# Designing a nanobody against Prevotella TonB

Target, the energy transducer TonB from Prevotella (possibly a single domain): MEEKASFPGGSDACLKYIADNLRYPDNCINGVLTGLVIVSFTVNEDGNLSDIKVERTLDHMLDEEVIRVVKSMPKWKPAKLNGKAVKSKYTIPVNFRVSELDK

Starting nanobody, numbered sequentially along the chain: QVQLVEYGGGSVQAGGYLRLSCVASGSTISKYTMGWYRQAPGKERELVASILINGRTNYADSVKGRFTISRDNAKNTVYLQMNSLKPEDTAVYYCAARPALINLGDYWGQGTQVTVSS

Structure prediction before any mutation:
């Protein structure tokens, strides 16, 4: 693998995109939520995403919201092997901390 | 991508009041824990008040009963109502927004000066 698939602007931009577009379902609105959702998908040769699924669940409705946000992403840069775009699996750990500010 | 701008700072006499505003752009404040920090010269920055996504509020002991944080999601604005001001409240006040995701840093405003004279 000469080049891995990437979100436009890199992995920090990807996480920022998720944070900016995520909506909290009503069942998560107790003001504090900590946990990990792991989402995976295929980055196709054309940069479109397919096979989007949650590998590690935290909360059913939050998992669905993460999937919705991933589906809304712009085209990715595909992985390259020998200068040619190839399909690849990409996995994102989405680590939630909905908590109080530091004193 | 979130930008925060504070308004409403100024000089007042002890016992007076001020209302600070923090106007957000680039994202909706409903996704963030919002708060006000202050920093006086020679002191560390301290949390003054915060409001969680669900509306729960927290206050520093030094301001309880005198300050009130609130937000208006329709105006994308967070407020700090400061009553019964004391010279010890003199500081630069900063608005902060905490994203729901670990690994993203907090967003900060540029600060607004509050000066309380005796």
């Amino acid at each position: 693998m000469e080049e891995k698939a990437s979100f436009p602007g890199g992995s920090d931009a990807c996480l920022k995109y998720i944070a900016d577009n995520l909506r909290y379902p009503d069942n998560c609105i107790n003001g504090v939520l900590t946990g990990l959702v792991i989402v995976s998908f295929t980055v196709n040769e054309d940069g479109n995403l397919s096979d989007i699924k949650v590998e590690r669940t935290l909360d059913h409705m939050l998992d669905e919201e993460v999937i919705r946000v991933v589906k809304s992403m712009p085209k990715w840069k595909p992985a390259k092997l020998n200068g040619k775009a190839v399909k690849s699996k990409y996995t994102i750990p989405v680590n939630f901390r909905v908590s109080e500010l530091d004193k | 991508q979130v930008q925060l701008v504070e308004y409403g700072g100024g000089s007042v006499q002890a016992g007076g009041y001020l209302r600070l505003s923090c106007v957000a752009s680039g994202s909706t404040i409903s996704k963030y824990t919002m708060g006000w920090y202050r920093q006086a010269p020679g002191k560390e920055r301290e949390l003054v008040a915060s409001i969680l996504i669900n509306g729960r509020t927290n206050y520093a002991d030094s301001v309880k009963g005198r300050f009130t944080i609130s937000r208006d999601n329709a105006k994308n604005t967070v407020y700090l109502q400061m009553n019964s001001l004391k010279p010890e409240d003199t500081a630069v006040y900063y608005c902060a927004a905490r994203p729901a995701l670990i690994n993203l840093g907090d967003y900060w405003g540029q600060g607004t000066q509050v000066t309380v004279s005796s």

Structures and binding effects here are computed, so they are presumably reasonable guesses, but none is a measurement.

## Mutant 1

Would changing binder leucine 52 to glycine and leucine 101 to asparagine loosen the grip? Leu52 touches target Glu100, while Leu101 rests against target Ile18, Ala19, Val94 and Phe96.

Yes, the predicted grip loosens, and the parent stays. No reliable pose emerges, perhaps because polar asparagine suits that hydrophobic patch poorly.

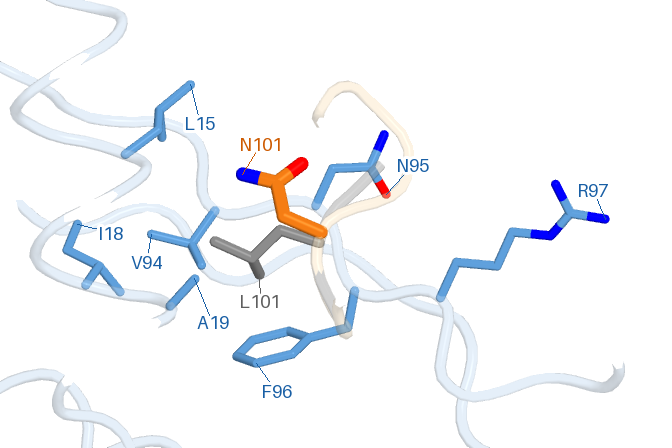
Leucine 101 to asparagine, laid onto the parent's pose near target Ile18, Ala19, Val94 and Phe96, with the old side chain gray, the new orange and target residues blue. Only one of the repeated predictions is pictured each time, with dashes for its possible hydrogen bonds; a bond that most other predictions lack is treated as absent in the text.

## Mutant 2

Do binder leucine 52 to glutamine, isoleucine 53 to tyrosine and isoleucine 102 to lysine make a better binder? Leu52 meets target Glu100, Ile53 target Ile29 and Val98, and Ile102 target Asn95 and Arg97.

No, binding is predicted to be worse, and the pose is uncertain. Lysine may be repelled by target Arg97.

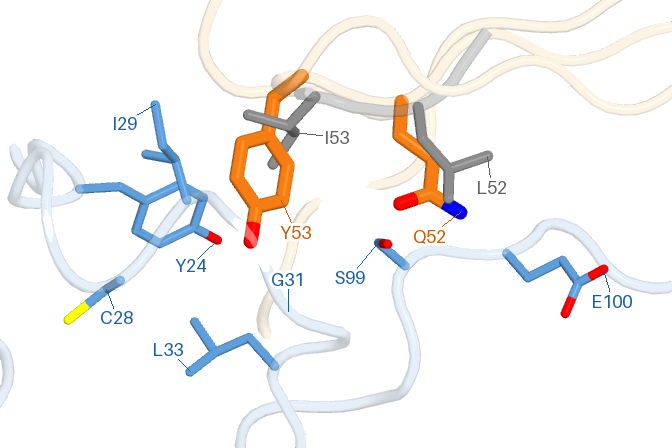
Isoleucine 53 to tyrosine and leucine 52 to glutamine, with target Tyr24, Ile29 and Glu100.

## Mutant 3

Should binder asparagine 58 to serine, proline 99 to isoleucine, leucine 101 to tyrosine and isoleucine 102 to proline enter affinity maturation? Asn58 hydrogen-bonds to target Glu100, Pro99 grazes target Arg97, Leu101 covers the hydrophobic patch, and Ile102 pairs backbones with target Asn95.

No, they seem to undermine predicted binding, leaving no dependable pose. Proline lacks an amide hydrogen and could disrupt that pairing.

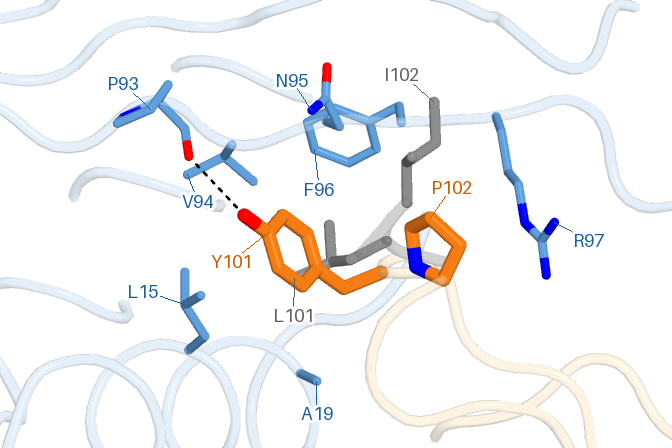
Leucine 101 to tyrosine and isoleucine 102 to proline, with target Val94, Asn95 and Phe96.

## Mutant 4

Should binder isoleucine 29 to phenylalanine, threonine 33 to valine, leucine 52 to isoleucine and leucine 101 to tyrosine be avoided? Ile29 has no steady partner, Thr33 bonds to the target's Ser99 backbone and touches its Leu101, Leu52 meets target Glu100, and binder Leu101 covers the patch.

No, they boost predicted binding, and this mutant becomes the parent. Tyr101 shifts onto target Tyr24, Cys28, Phe96 and Ser99, bonding to the backbones of Ile29 and Arg97, while binder Ile102 reaches target Ala19. Val33 lies against target Ser99 and Leu101; Phe29 and Ile52 make little or no contact. A ring with a hydroxyl plausibly suits this partly polar surface, although it does not rescue mutant 3.

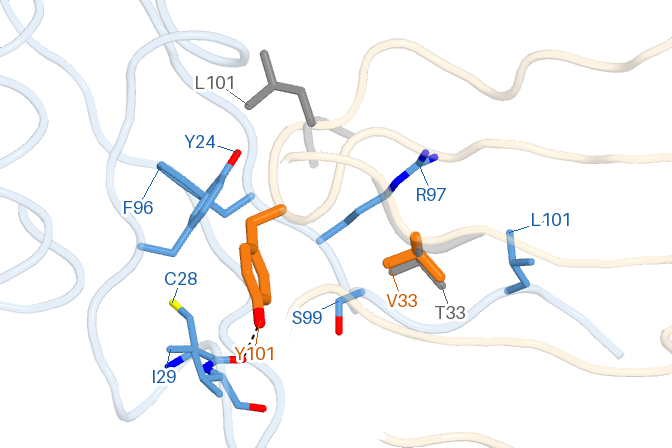
Leucine 101 to tyrosine and threonine 33 to valine, with the old binder laid onto the new pose beside target Tyr24, Ile29, Phe96 and Leu101.

## Mutant 5

Would binder isoleucine 52 to leucine, leucine 104 to aspartate and aspartate 106 to glutamate weaken the hold? Ile52 skims target Ile29, Ser99 and Glu100, Leu104 touches target Leu15, and Asp106 forms a salt bridge with target Arg97.

Yes, the predicted hold weakens greatly, and the parent stays. The pose is unresolved; placing a charge against nonpolar Leu15 is a likely cost.

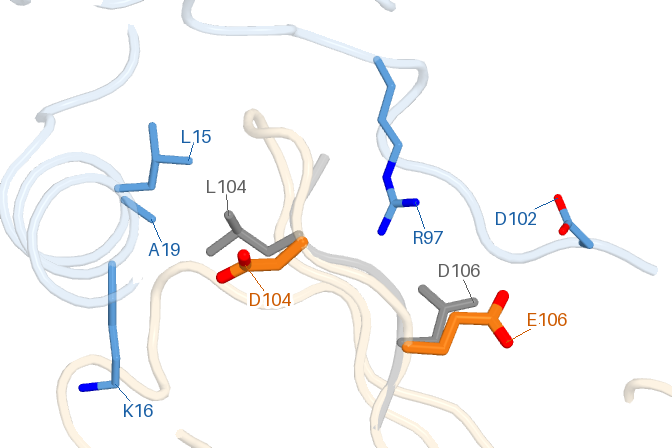
Aspartate 106 to glutamate and leucine 104 to aspartate, laid onto the parent's pose near target Leu15 and Arg97.

## Mutant 6

Do binder isoleucine 52 to leucine and asparagine 54 to glycine improve on the parent? Ile52 makes only glancing contacts, and Asn54 leans on target Ile29.

No, binding is predicted to be far worse, with no trustworthy pose. Since the starting design accommodates Leu52, glycine is the likelier cause, removing a contact and perhaps loosening CDR2.

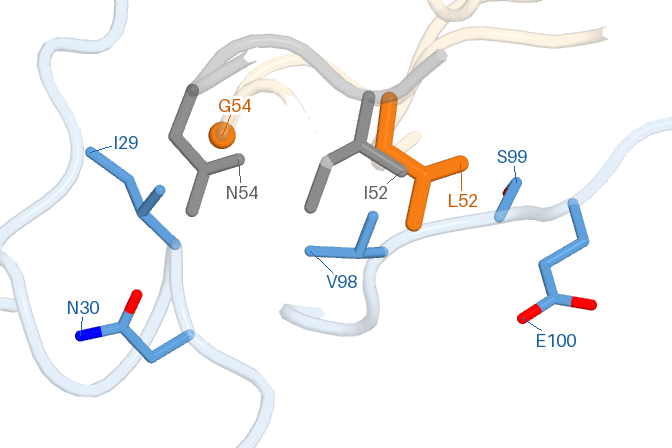
Isoleucine 52 to leucine and asparagine 54 to glycine, with target Ile29, Ser99 and Glu100.

## Mutant 7

Do binder isoleucine 52 to serine, arginine 98 to lysine and glycine 105 to proline belong in affinity maturation? Ile52 is marginal. Arg98 touches target Arg97 and Leu101, bonds to Glu100's backbone and forms a salt bridge with Asp102. Gly105's backbone bonds to target Arg97.

No, predicted binding suffers badly, and the pose is unclear. Proline may forbid a CDR3 conformation that glycine allows.

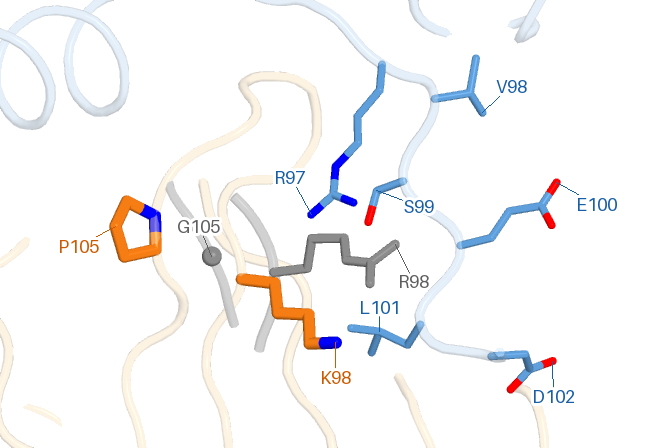
Arginine 98 to lysine and glycine 105 to proline, with target Arg97, Glu100 and Asp102.

## Mutant 8

Is it best to avoid binder serine 27 to glycine, serine 50 to glycine, asparagine 54 to methionine and arginine 98 to lysine? Ser27 bonds to target Asp20, Ser50 brushes target Leu101, Asn54 touches target Ile29, and Arg98 engages target Glu100 and Asp102.

Yes, predicted binding drops steeply. Without a credible pose, contacts cannot identify the cause, though both mutants that replace Asn54 fare badly.

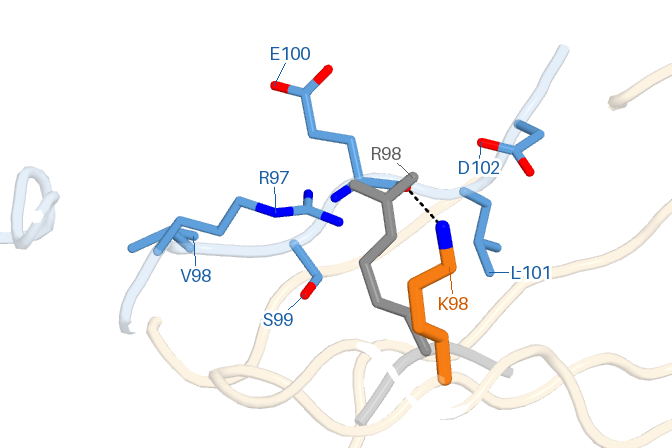
Arginine 98 to lysine, with target Glu100, Leu101 and Asp102.

## Mutant 9

Would binder asparagine 103 to aspartate and aspartate 106 to proline cost any grip? Asn103 pairs backbones with target Asn95 and bonds to Arg97. Asp106 forms a salt bridge with target Arg97 but lies near the like-charged target Asp102.

No, the predicted grip tightens greatly, and this mutant becomes the parent. Asp103 keeps the pairing, adds a hydrogen bond to target Asn95 and still touches Arg97. Pro106 only grazes target Leu101. Negative charge may be better placed at 103, away from target Asp102, or proline may stiffen the loop.

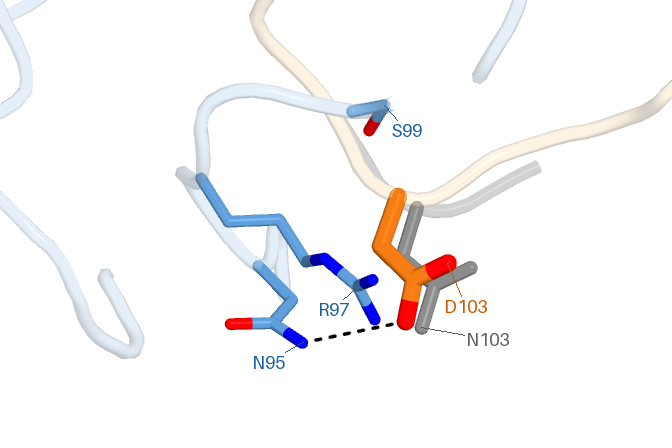
Asparagine 103 to aspartate, with target Asn95, Arg97 and Ser99.

## Mutant 10

Is a mutant with binder isoleucine 52 to leucine, isoleucine 53 to valine and tyrosine 101 to leucine the better binder? Neither isoleucine now has a steady partner; Tyr101 touches target Tyr24, Ile29 and Val98 and pairs backbones with Arg97.

No, it is predicted to be worse, and the parent stays. Binder Leu101 keeps target Tyr24 and the pairing but loses Ile29 and Val98, suggesting that leucine lacks the ring's reach. Positions 52 and 53 remain peripheral.

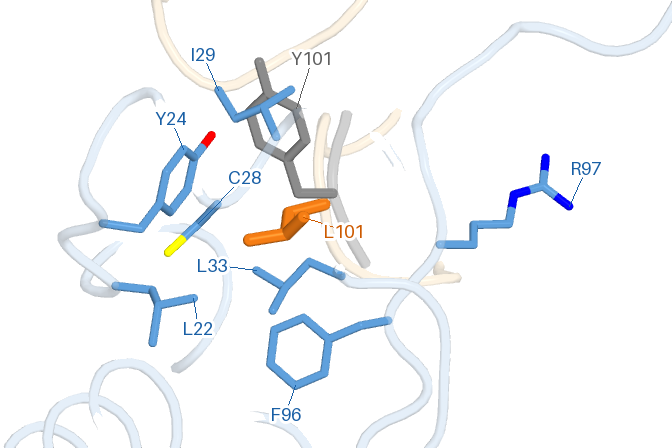
Tyrosine 101 to leucine, with target Tyr24, Ile29 and Arg97.

## Mutant 11

Should binder threonine 28 to isoleucine, isoleucine 53 to threonine and arginine 98 to lysine go into affinity maturation? Thr28 skims target Asp20, Ile53 has no steady partner, and Arg98 touches target Ser99 and Leu101 and bonds to Glu100's backbone.

Yes, they seem to boost predicted binding, giving a new parent. Ile28 settles against target Asp20, and Thr53 stays clear. Lys98 keeps target Ser99 and Leu101 without the Glu100 bond, while binder Pro99 gains a backbone bond to target Ser99. Closer packing may explain the gain, and lysine alone probably does not explain mutants 7 and 8.

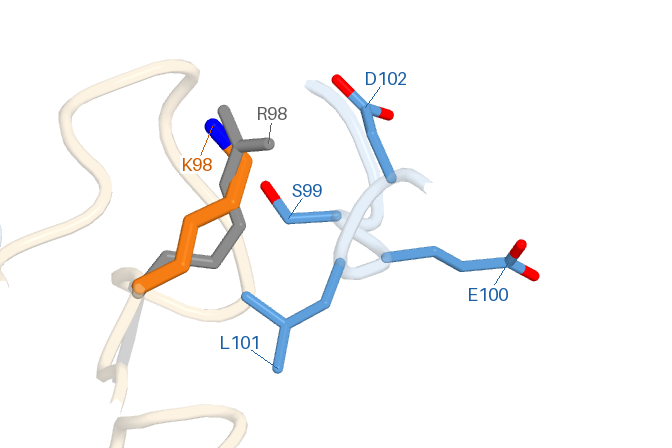
Arginine 98 to lysine, with target Ser99, Glu100 and Leu101.

## Mutant 12

Should binder lysine 31 to valine, alanine 100 to proline and aspartate 103 to glutamate be avoided? Lys31 bonds to the backbones of target Asp20 and Leu22, Ala100 pairs backbones with target Ser99, and Asp103 holds target Asn95.

Yes, predicted binding falls sharply, and the parent stays. The pose is uncertain, but valine cannot supply lysine's hydrogen bonds, and proline may disturb the pairing.

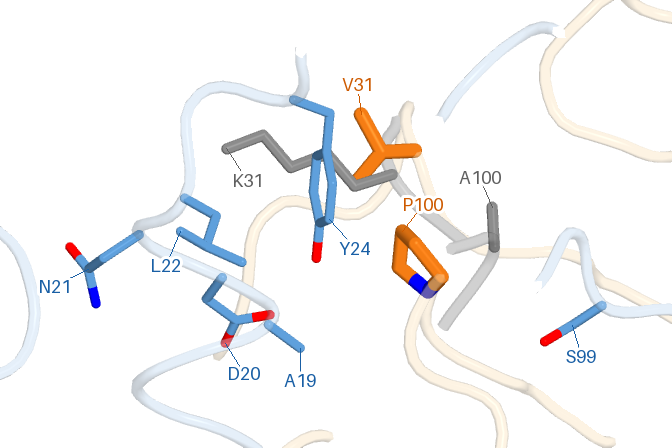
Lysine 31 to valine and alanine 100 to proline, laid onto the parent's pose near target Asp20, Leu22 and Ser99.

## Mutant 13

Would the grip slip with binder valine 33 to leucine, tyrosine 101 to phenylalanine, aspartate 103 to alanine and leucine 104 to glycine? Val33 touches target Leu101, Tyr101 target Tyr24, Ile29 and Val98, Asp103 target Asn95 and Arg97, and Leu104 target Leu15 and Lys16.

Yes, the predicted grip loosens greatly, with no settled pose. Trimming positions 103 and 104 probably sacrifices both hydrogen bonding and nonpolar contact.

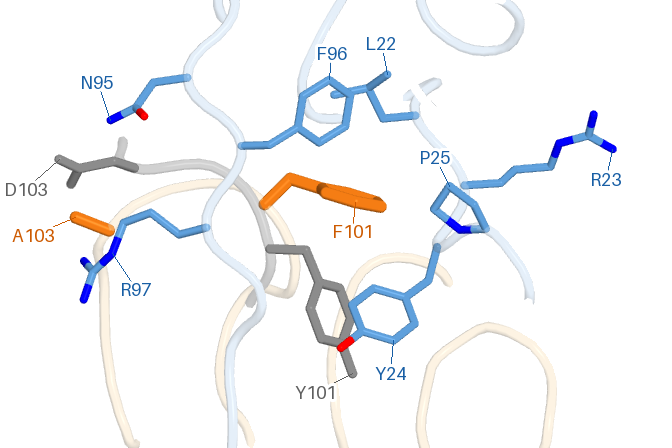
Tyrosine 101 to phenylalanine and aspartate 103 to alanine, with target Tyr24, Asn95 and Arg97.

## Mutant 14

Do binder isoleucine 102 to leucine and aspartate 103 to asparagine give a better binder? Ile102 now nestles among target Ile18, Ala19, Tyr24, Val94 and Phe96, while Asp103 bonds to target Asn95 and touches Arg97.

No, binding is predicted to be far worse. Leu102 gains a backbone bond to target Ser99 but loses Tyr24, and Asn103 loses target Asn95 entirely. Earlier parents pair with Asn95 despite carrying asparagine, so leucine's different branching may help displace the loop.

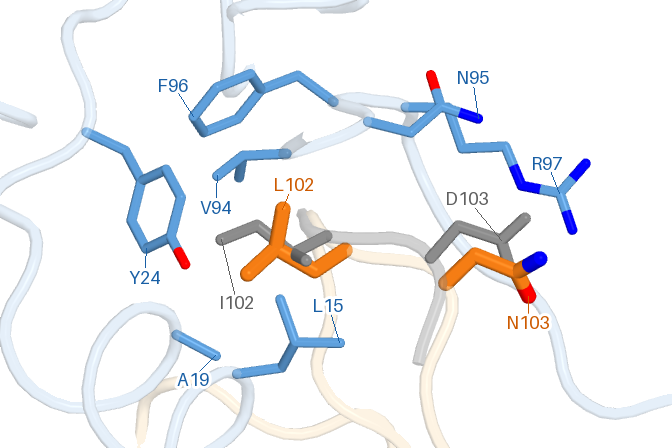
Isoleucine 102 to leucine and aspartate 103 to asparagine, with target Tyr24, Asn95 and Phe96.

## Mutant 15

Should affinity maturation include binder lysine 31 to leucine, tyrosine 32 to glutamine, tyrosine 101 to asparagine and tyrosine 107 to phenylalanine? Lys31 and Tyr32 bond to target Asp20, Tyr101 covers target Tyr24, Ile29 and Val98, and Tyr107 brushes target Asp12 and Lys16.

No, they seem to undermine predicted binding severely, and no reliable pose remains. CDR1's hydrogen bonds and the ring at 101 are plausibly too much to lose together.

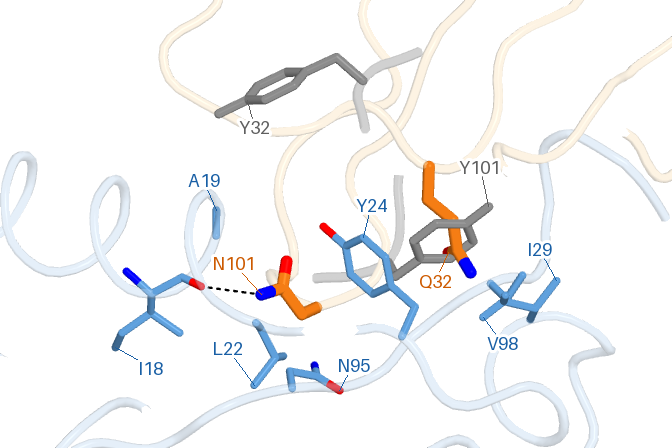
Tyrosine 101 to asparagine and tyrosine 32 to glutamine, with target Tyr24, Ile29 and Val98.

## Mutant 16

Should binder glycine 26 to serine, lysine 31 to serine and isoleucine 102 to leucine be left out? Gly26's backbone bonds to target Lys16, Lys31 bonds to the backbones of target Asp20 and Leu22, and Ile102 fills the hydrophobic patch.

Yes, predicted binding drops a long way. Ser26 loses steady contact, Ser31 merely touches target Tyr24, and binder Tyr32 releases target Asp20. Leu102 gives up target Ile18, Tyr24 and Val94. These losses apparently outweigh new bonds from binder Tyr101 and Leu102 to the target.

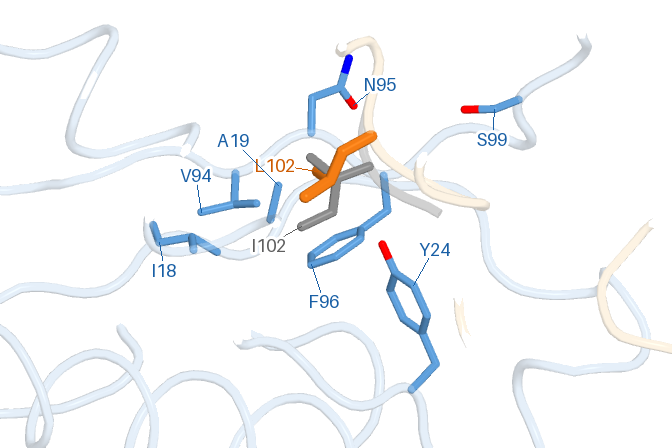
Isoleucine 102 to leucine, with target Ile18, Ala19, Val94 and Phe96.

## What the target wants

Mutant 11, which also carries the substitutions of mutants 4 and 9, is the best design, predicted to bind far better than the start and with a confidently modelled interface: QVQLVEYGGGSVQAGGYLRLSCVASGSIFSKYVMGWYRQAPGKERELVASIITNGRTNYADSVKGRFTISRDNAKNTVYLQMNSLKPEDTAVYYCAAKPAYIDLGPYWGQGTQVTVSS

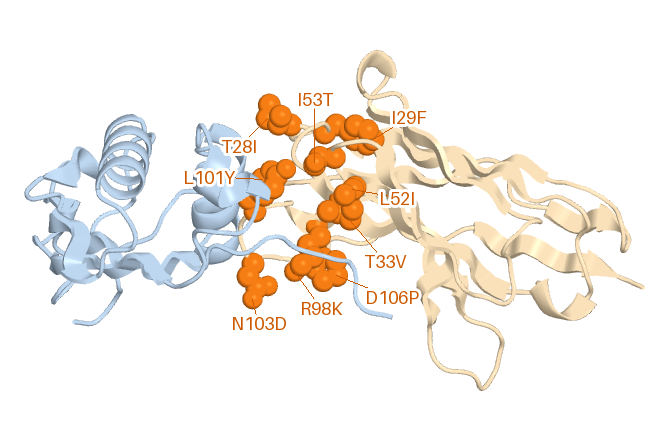
The final complex, with the target pale blue, the binder pale orange and side chains that differ from the start as orange spheres.

The predictions favor a CDR3 that pairs backbones with target Asn95, Arg97 and Ser99. Its side chains are a reaching aromatic, Tyr101, against target Tyr24 and Ile29; a beta-branched Ile102 in the patch around target Phe96; an acidic Asp103 at target Asn95 and Arg97; and a nonpolar Leu104 against target Leu15.

In CDR1, they favor Gly26 near target Lys16, with Ile28 for packing and Lys31 and Tyr32 as hydrogen-bond donors around target Asp20. Binder Val33, Tyr37, Leu47 and Lys98 surround target Leu101.

They disfavor proline at binder positions 100, 102 and 105, leucine at 102, small polar residues at 101, and replacing Lys31, Asn54 or Leu104. Every mutant combines substitutions, so each single-position preference remains an inference.